The starting design is a 65-residue minibinder that sits along the edge of a β-strand in its target, the NADPH-dependent 7-cyano-7-deazaguanine reductase from Cyanobacteriota. All structures here are computed, and binding effects are predicted from them rather than measured.

Target sequence: MNEPTSRSSLSASNVTPQGAPNADHQYGDRAIHQAATEPLEKWPNPSANPYTIHLEHPEFTSICPRSGYPDFGTIVVDYQPNDWVVELKAFKLYINSFRDRRISHETVTNAICDRLWTELAPVGLRVIGDYTRRGGVKTVITVCKGDGQLFTPYTANTL

Starting binder: GEKYYLIRVEFYVDNEEILEKLEEILYPYRKKPKGKISEKELKEFEEKLKELAKKGLKYVIIKLN

Predicted complex (target, then binder):
């Protein structure tokens, strides 16, 4: 089993929508809240044989909580399904729901891992936040739960 | 000229307290407009990560230049 163990859930703080209604502003905030909080669409796993699923979302973006500047990166998810396989549009919508969230690289990677772990209950899960370099630092964050030896090594993007 | 670094850091994190401290440690290096890390700054950064490692942080630092 790999070195990382799951961080306790961050979802309670991430679920807080806010604000008095403004038609355009309220729709945006509500859509982000709903995508962050609604159960992910998923399907029963059709296979009796073990296998792994690899998902990439190369256009991840969120907002730096301190500076307000956008952060960019690739979210990579690998899992061995148990009973459930996530629906691809639901996965993409969920990852896109972070676009207006003030959240750090470290926190968002763990939040995604916790959410997918809870929703899919897989045999093993690895979430990688492969973030675009900011300043002098390129950050890659790996969070794993369950059997971490199921997955091949990841090669990070250079930028 | 001083020797300067661009670095990649890979973190394996399992604790929210570590996550908050890690963000605090990394933010000054992310906000720098020049985007380069001096040798003194790299040593200070490594010492801070070593302290978190005592609490369970696992990390790798890779020099890119």
């Amino acid at each position: 089993m790999n070195e990382p163990t799951s961080r306790s859930s961050l979802s309670a703080s991430n679920v807080t929508p806010q604000g008095a209604p403004n038609a355009d502003h309220q729709y945006g905030d509500r859509a982000i809240h709903q995508a962050a909080t609604e159960p992910l669409e998923k399907w029963p796993n059709p296979s009796a044989n073990p296998y792994t699923i690899h998902l990439e979302h190369p256009e991840f973006t969120s907002i730096c909580p301190r500076s307000g500047y956008p952060d960019f990166g690739t979210i990579v998810v690998d899992y061995q399904p148990n009973d459930w396989v996530v629906e691809l549009k639901a996965f993409k919508l969920y990852i896109n729901s972070f676009r207006d969230r003030r959240i750090s690289h470290e926190t968002v990677t763990n939040a995604i891992c916790d959410r997918l772990w809870t929703e899919l209950a897989p045999v093993g899960l690895r979430v990688i936040g492969d973030y675009t370099r900011r300043g002098g630092v390129k950050t890659v964050i790996t969070v794993c739960k369950g059997d971490g030896q199921l997955f091949t090594p990841y090669t990070a993007n250079t930028l | 000229g001083e020797k300067y670094y661009l670095i990649r850091v890979e973190f394996y994190v399992d604790n929210e307290e570590i996550l908050e401290k890690l963000e605090e440690i990394l933010y000054p290096y992310r906000k720098k407009p020049k985007g380069k890390i001096s040798e003194k700054e790299l040593k200070e950064f490594e010492e801070k990560l070593k302290e978190l490692a005592k609490k369970g942080l696992k990390y790798v630092i890779i020099k890119l230049n």

The binder's first strand pairs with the target through backbone hydrogen bonds, from Ile7, Val9 and Phe11 to target Gly136, Lys138, Val140 and Thr142. Alongside it, the binder's first helix lays Leu19 and Leu22 against target Glu106, while its Glu23 and Arg30 form salt bridges with target Arg66 and Glu106, respectively. The following binder loop meets target Gly136.

## Trial 1: Positions 9 and 26

The Val9→Ser/Leu26→Arg variant is predicted to bind worse than the starting design, our first baseline. Binder Val9 pairs with the target strand and rests on its Thr139, while Leu26 grazes target Glu106 and Val137. The variant has no reliable pose, so its contacts are unknown. Making two hydrophobic positions polar may be costly, but neither swap can be singled out.

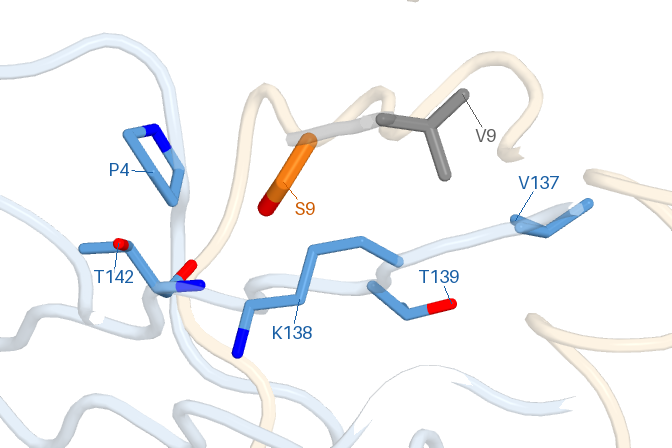
Val9→Ser laid onto the earlier pose, with the old side chain gray, the new one orange, and target residues including Val137, Lys138 and Thr139 blue. Here and below, any dashes link polar atoms that lie close in one sampled model; the description keeps to bonds found in a majority of the models.

## Trial 2: Position 11

With Phe11→Leu, the prediction is better binding. Leucine keeps the backbone bonds to target Val140 and Thr142 and the packing against Ile141. Binder positions 9 and 11 both stop leaning on target Thr139, while Leu6 gains contact with target Arg133. A smaller, flexible hydrophobe probably fits beside the target strand more easily than a ring. This becomes the baseline.

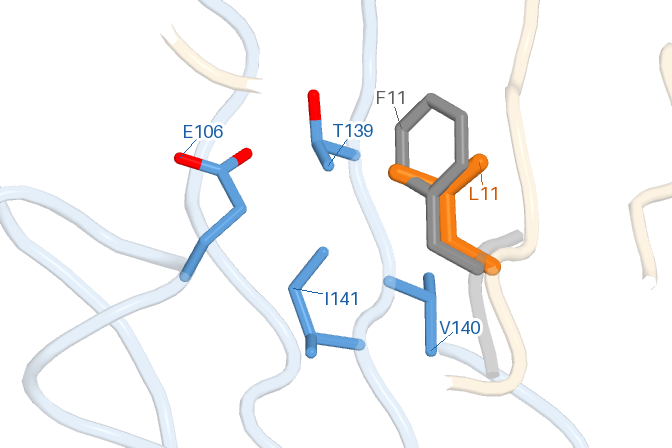
Phe11→Leu beside target Glu106, Thr139, Val140 and Ile141.

## Trial 3: Positions 11 and 26

For Leu11→Trp/Leu26→Tyr, predicted affinity falls steeply. Binder Leu11 sits on target Ile141 and Leu26 makes only light contact, but the variant cannot be placed with confidence. Two large rings may crowd the interface, though their effects cannot be separated. Both leucines stay.

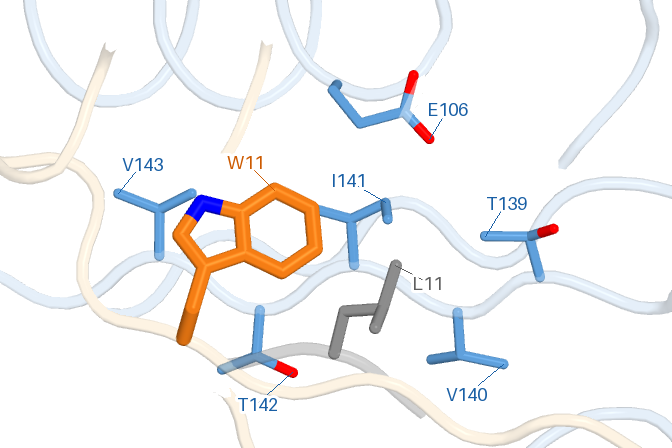
Leu11→Trp laid onto the earlier pose, near target Glu106 and Thr139 through Val143.

## Trial 4: Position 10

Take Glu10→Arg: it hurts predicted binding badly and is dropped. Binder Glu10 lies against target Val140, and no dependable pose emerges with arginine. Reversed charge or added length could be responsible, but that one contact does not explain so large a loss.

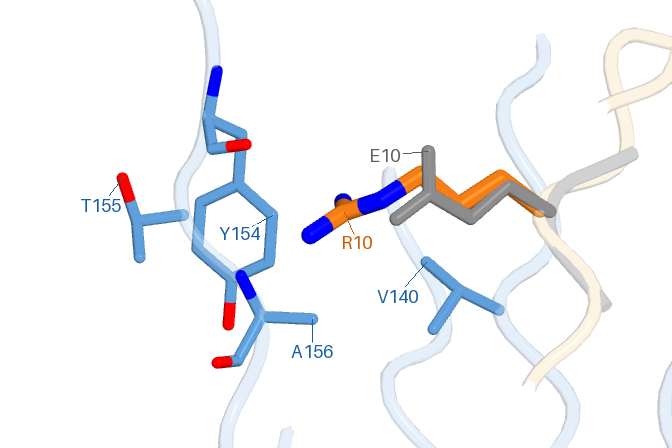
Glu10→Arg laid onto the earlier pose, with target Val140, Tyr154, Thr155 and Ala156.

## Trial 5: Position 9

The Val9→Leu variant is expected to bind worse. The backbone bonds to target Lys138 and Val140 survive, but neighbouring binder Glu10 loses its packing on Val140. Valine's compact, β-branched shape may suit this paired strand better, and the baseline keeps it.

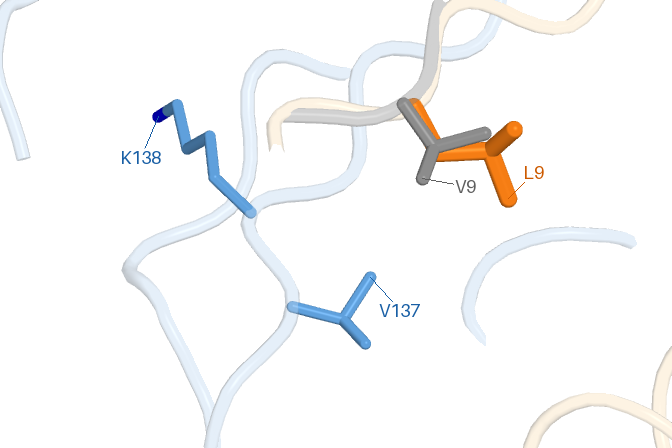
Val9→Leu with target Val137 and Lys138.

## Trial 6: Positions 12 and 19

Here is how Tyr12→Gln/Leu19→Ala fares: modelled binding is better. Binder Tyr12 rests on target Thr142, which glutamine only brushes. Ala19 retains leucine's contact with target Glu106 but gives up Asn110. Thinner packing does not readily explain a gain, and neither swap is tested alone. Both enter the baseline.

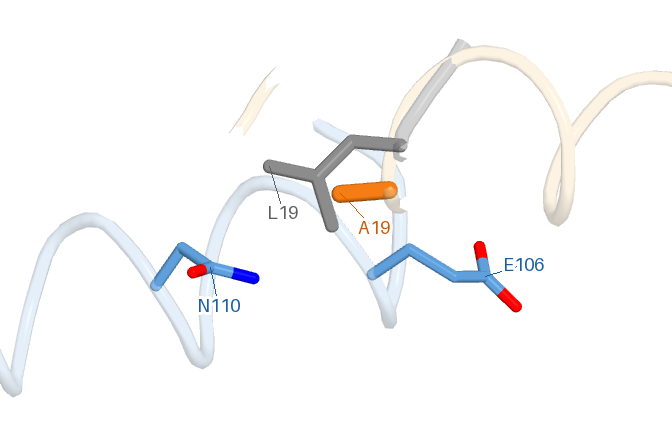
Leu19→Ala facing target Glu106 and Asn110.

## Trial 7: Positions 10 and 15

For Glu10→Asp/Asn15→Asp, computed affinity improves. The shorter Asp10 hardly reaches target Val140, position 15 skims target Asn110 as before, and binder Glu23 gains packing against target Arg66. Given the arginine result, position 10 may prefer a short acid, although the new charge at 15 could equally matter. Both swaps are carried forward.

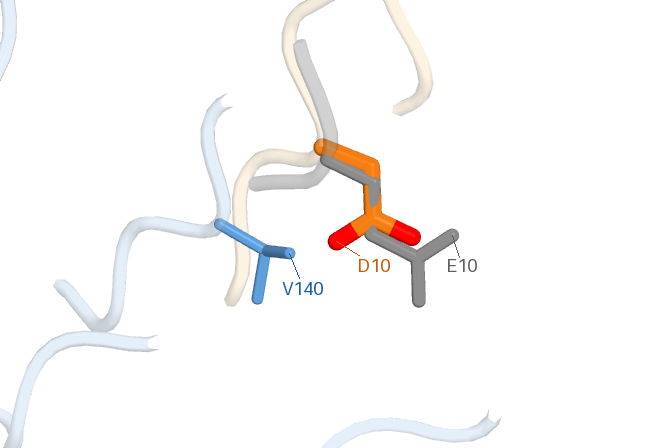
Glu10→Asp next to target Val140.

## Trial 8: Position 13

Consider Val13→Phe, which helps predicted binding. Like valine, phenylalanine bonds through its backbone to target Thr142, but it also reaches target Glu106 and Ile141. Binder Gln12 settles onto target Thr142, and a like-charge approach between binder Glu16 and target Asp114 disappears.

These gains apparently outweigh two losses: binder Asp14's hydrogen bond to the target Cys144 backbone, and Glu23's packing on target Arg66. The ring probably covers surface between the target's helix and strand that valine is too short to reach. Phe13 joins the baseline.

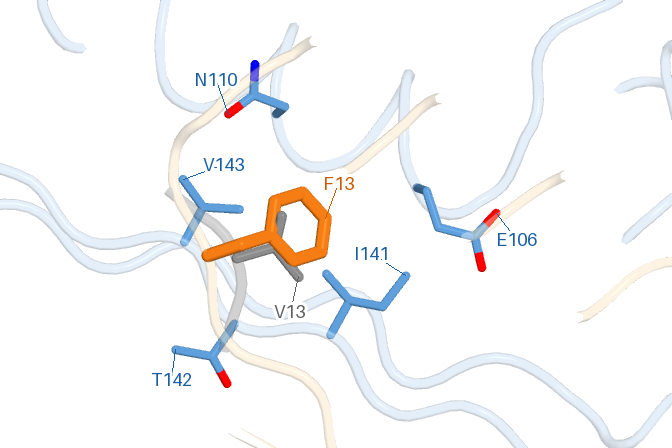
Val13→Phe among target Glu106, Asn110, Ile141, Thr142 and Val143.

## Trial 9: Positions 9 and 30

The Val9→Ile/Arg30→Tyr variant is predicted to bind far worse. Binder Arg30 forms a salt bridge with target Glu106, hydrogen bonds with His105 and Thr139, and a backbone bond with Gly135. Tyrosine still packs in this region, but replaces that polar network with a hydrogen bond to Glu106. Binder Tyr29 also loses its hold on target Gly136 and Val137.

Ile9 preserves the strand pairing and adds contact with target Val137. Losing arginine therefore looks the likelier cause, although the trial does not isolate it. Neither swap is kept.

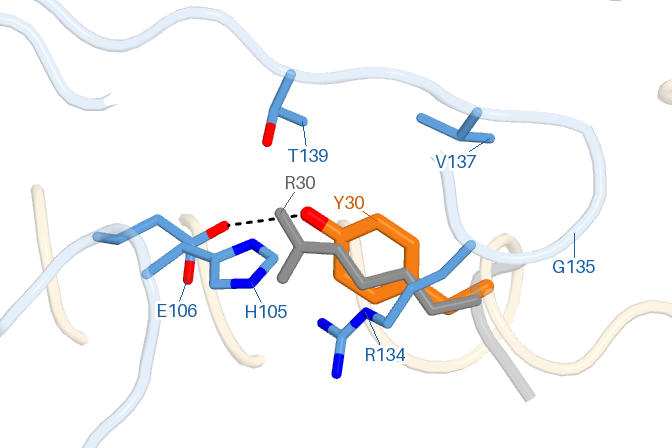
Arg30→Tyr with target His105, Glu106, Arg134, Gly135, Val137 and Thr139.

## Trial 10: Positions 26 and 37

With Leu26→Ile/Ile37→Val, the prediction is weaker binding. Ile26 presses on target Thr139, which leucine only grazes, and Val37 meets target Gly136 just as isoleucine does. The contacts offer no clear cause, though β-branching at 26 may suit the binder's helix poorly. The baseline stands.

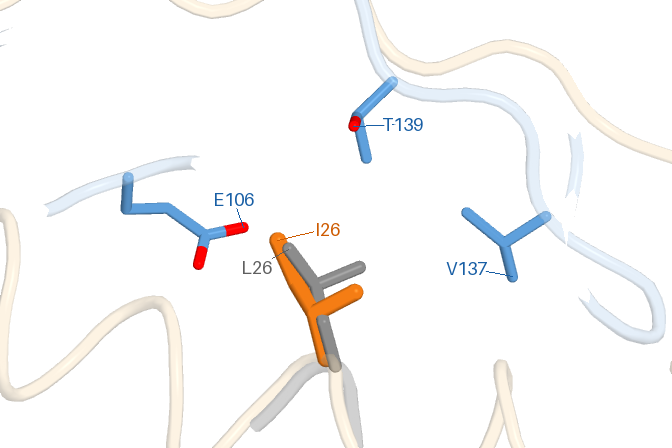
Leu26→Ile near target Glu106, Val137 and Thr139.

## Trial 11: Position 6

For Leu6→Ile, predicted affinity holds steady. This binder loop residue keeps its packing on target Arg133 but not Gly136, and binder Tyr29 eases off target Val137. Those contacts seem to have some slack. With no clear gain, Leu6 remains.

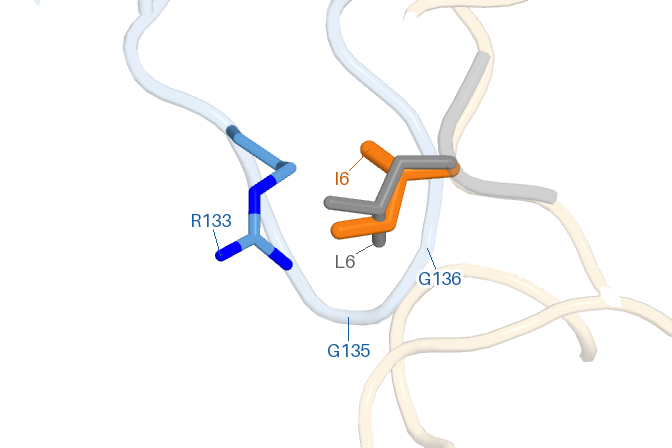
Leu6→Ile beside target Arg133, Gly135 and Gly136.

## Trial 12: Position 14

Now take Asp14→Asn, which leaves modelled binding about the same. Aspartate lightly touches target Asn110, Val143 and Cys144, whereas asparagine hydrogen-bonds to the Cys144 backbone. Such a bond may do little more than replace one to water. The swap is not adopted.

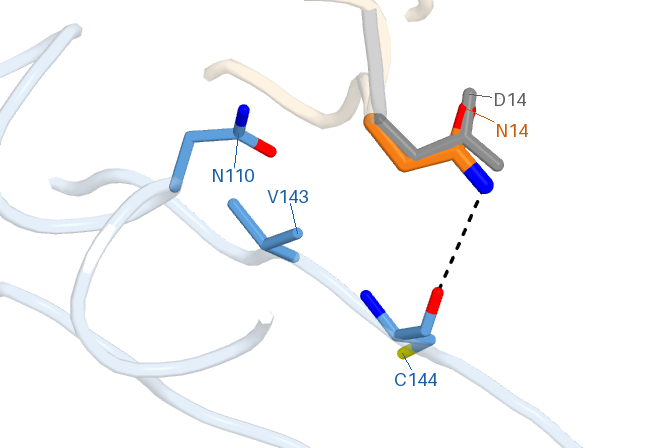
Asp14→Asn with target Asn110, Val143 and Cys144.

## Trial 13: Position 31

The Lys31→Glu variant is expected to bind about as well as the baseline. Binder Lys31 has no consistent target partner, while glutamate forms a salt bridge with target Arg134. The cost of desolvating and ordering the pair may cancel the attraction. Lys31 stays.

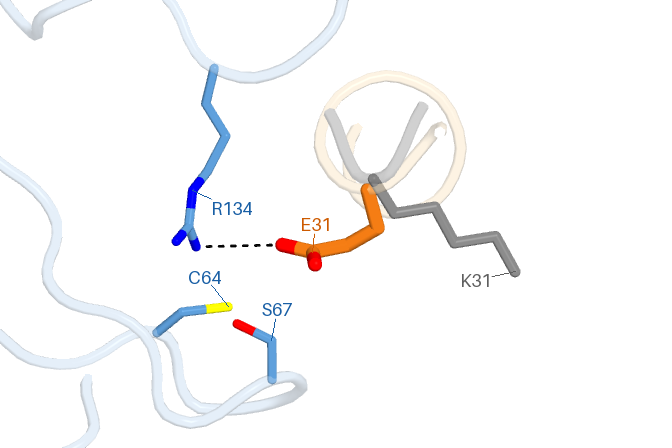
Lys31→Glu near target Cys64, Ser67 and Arg134.

## Trial 14: Positions 23 and 31

Here is how Glu23→Ala/Lys31→Glu fares: predicted binding is about unchanged. Alanine gives up the salt bridge to target Arg66 and most of the contact with Ser104. Binder Glu31 now pairs with Arg66 instead, and Phe13, Leu26 and Tyr27 gain packing on target Val143, Glu106 and Pro65, respectively. One acid may be standing in for the other. Neither swap is retained.

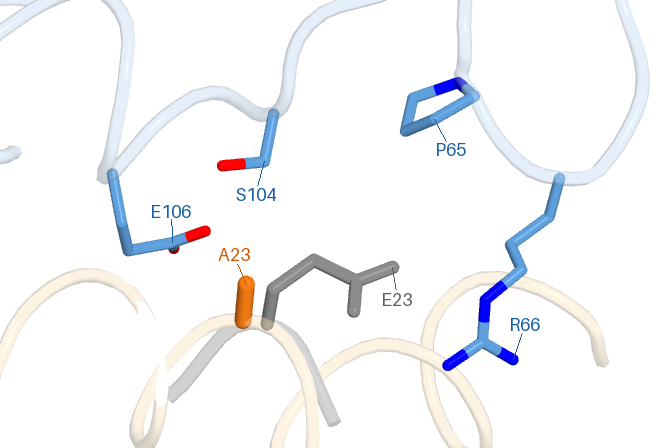
Glu23→Ala with target Pro65, Arg66, Ser104 and Glu106.

## Trial 15: Position 30

For Arg30→Lys, computed affinity stays roughly level. Lysine preserves the salt bridge to target Glu106, the packing on Arg134 and the backbone bond to Gly135. The hydrogen bonds to target His105 and Thr139 go, while binder Leu26 gains packing on Glu106 and Thr139. This suggests that a long, positive side chain matters more than arginine's extra bonds. The baseline keeps Arg30.

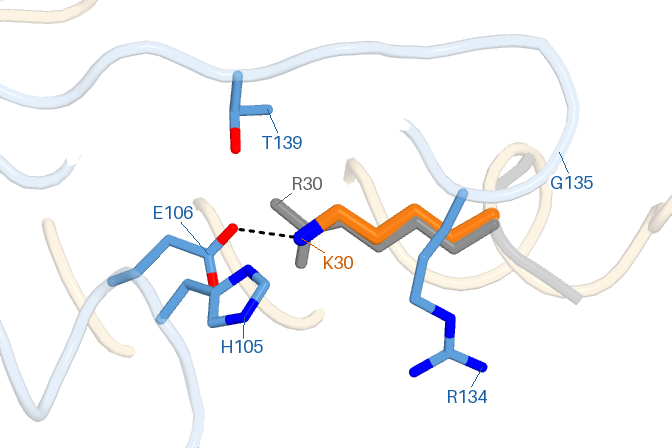
Arg30→Lys among target His105, Glu106, Arg134, Gly135 and Thr139.

## Trial 16: Positions 9 and 13

Consider Val9→Tyr/Phe13→Asn, which hurts predicted binding severely. The pose shifts, and Tyr9 pairs with target Val140 and Thr142 instead of Lys138 and Val140, its side chain reaching Glu106, Thr139 and Ile141. Asn13 keeps none of phenylalanine's contacts, binder Ile7 loses its bond to target Gly136, and Arg8 comes off target Lys138 and Val140. The strand seems to slip register, perhaps as tyrosine takes the site Phe13 vacates. Both swaps are discarded.

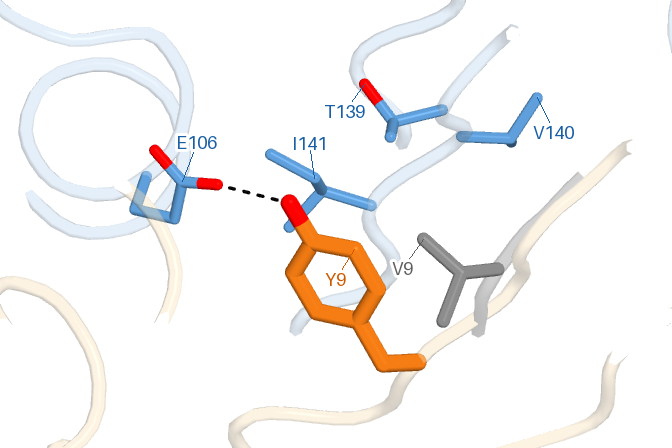
Val9→Tyr with the old binder laid onto the new pose, beside target Glu106, Thr139, Val140 and Ile141.

## The resulting design

The best design is the baseline from trial 8, carrying Glu10→Asp/Phe11→Leu/Tyr12→Gln/Val13→Phe/Asn15→Asp/Leu19→Ala. It is predicted to bind far better than the start, with a confidently modelled interface.

Final binder: GEKYYLIRVDLQFDDEEIAEKLEEILYPYRKKPKGKISEKELKEFEEKLKELAKKGLKYVIIKLN

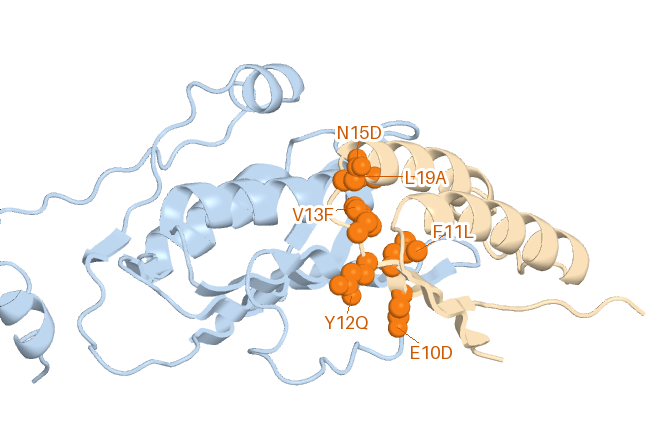
The final complex, with the target pale blue, the binder pale orange, and side chains that differ from the start as orange spheres.

## What this target wants

The predictions favor a binder strand held in register, with the backbones of positions 7, 9, 11 and 13 bonded along target Gly136 to Thr142. They prefer valine at 9, leucine at 11 against target Ile141, and phenylalanine at 13 spanning target Ile141 and Glu106. Binder Asp10 with Asp15, and Gln12 with Ala19, are supported only as pairs.

On the binder helix, they favor arginine or lysine at 30 for target Glu106, with leucine retained at 26. An acid at 23, or apparently 31, can serve target Arg66, while extra polar contacts from 14 or 31 bring no clear predicted gain.

The clearest things to avoid are arginine at 10 and leucine at 9. Paired swaps also argue, less specifically, against polar residues at 9 and 26, large rings at 11 and 26, isoleucine at 26 with valine at 37, losing the charge at 30, and moving the aromatic ring from 13 to 9.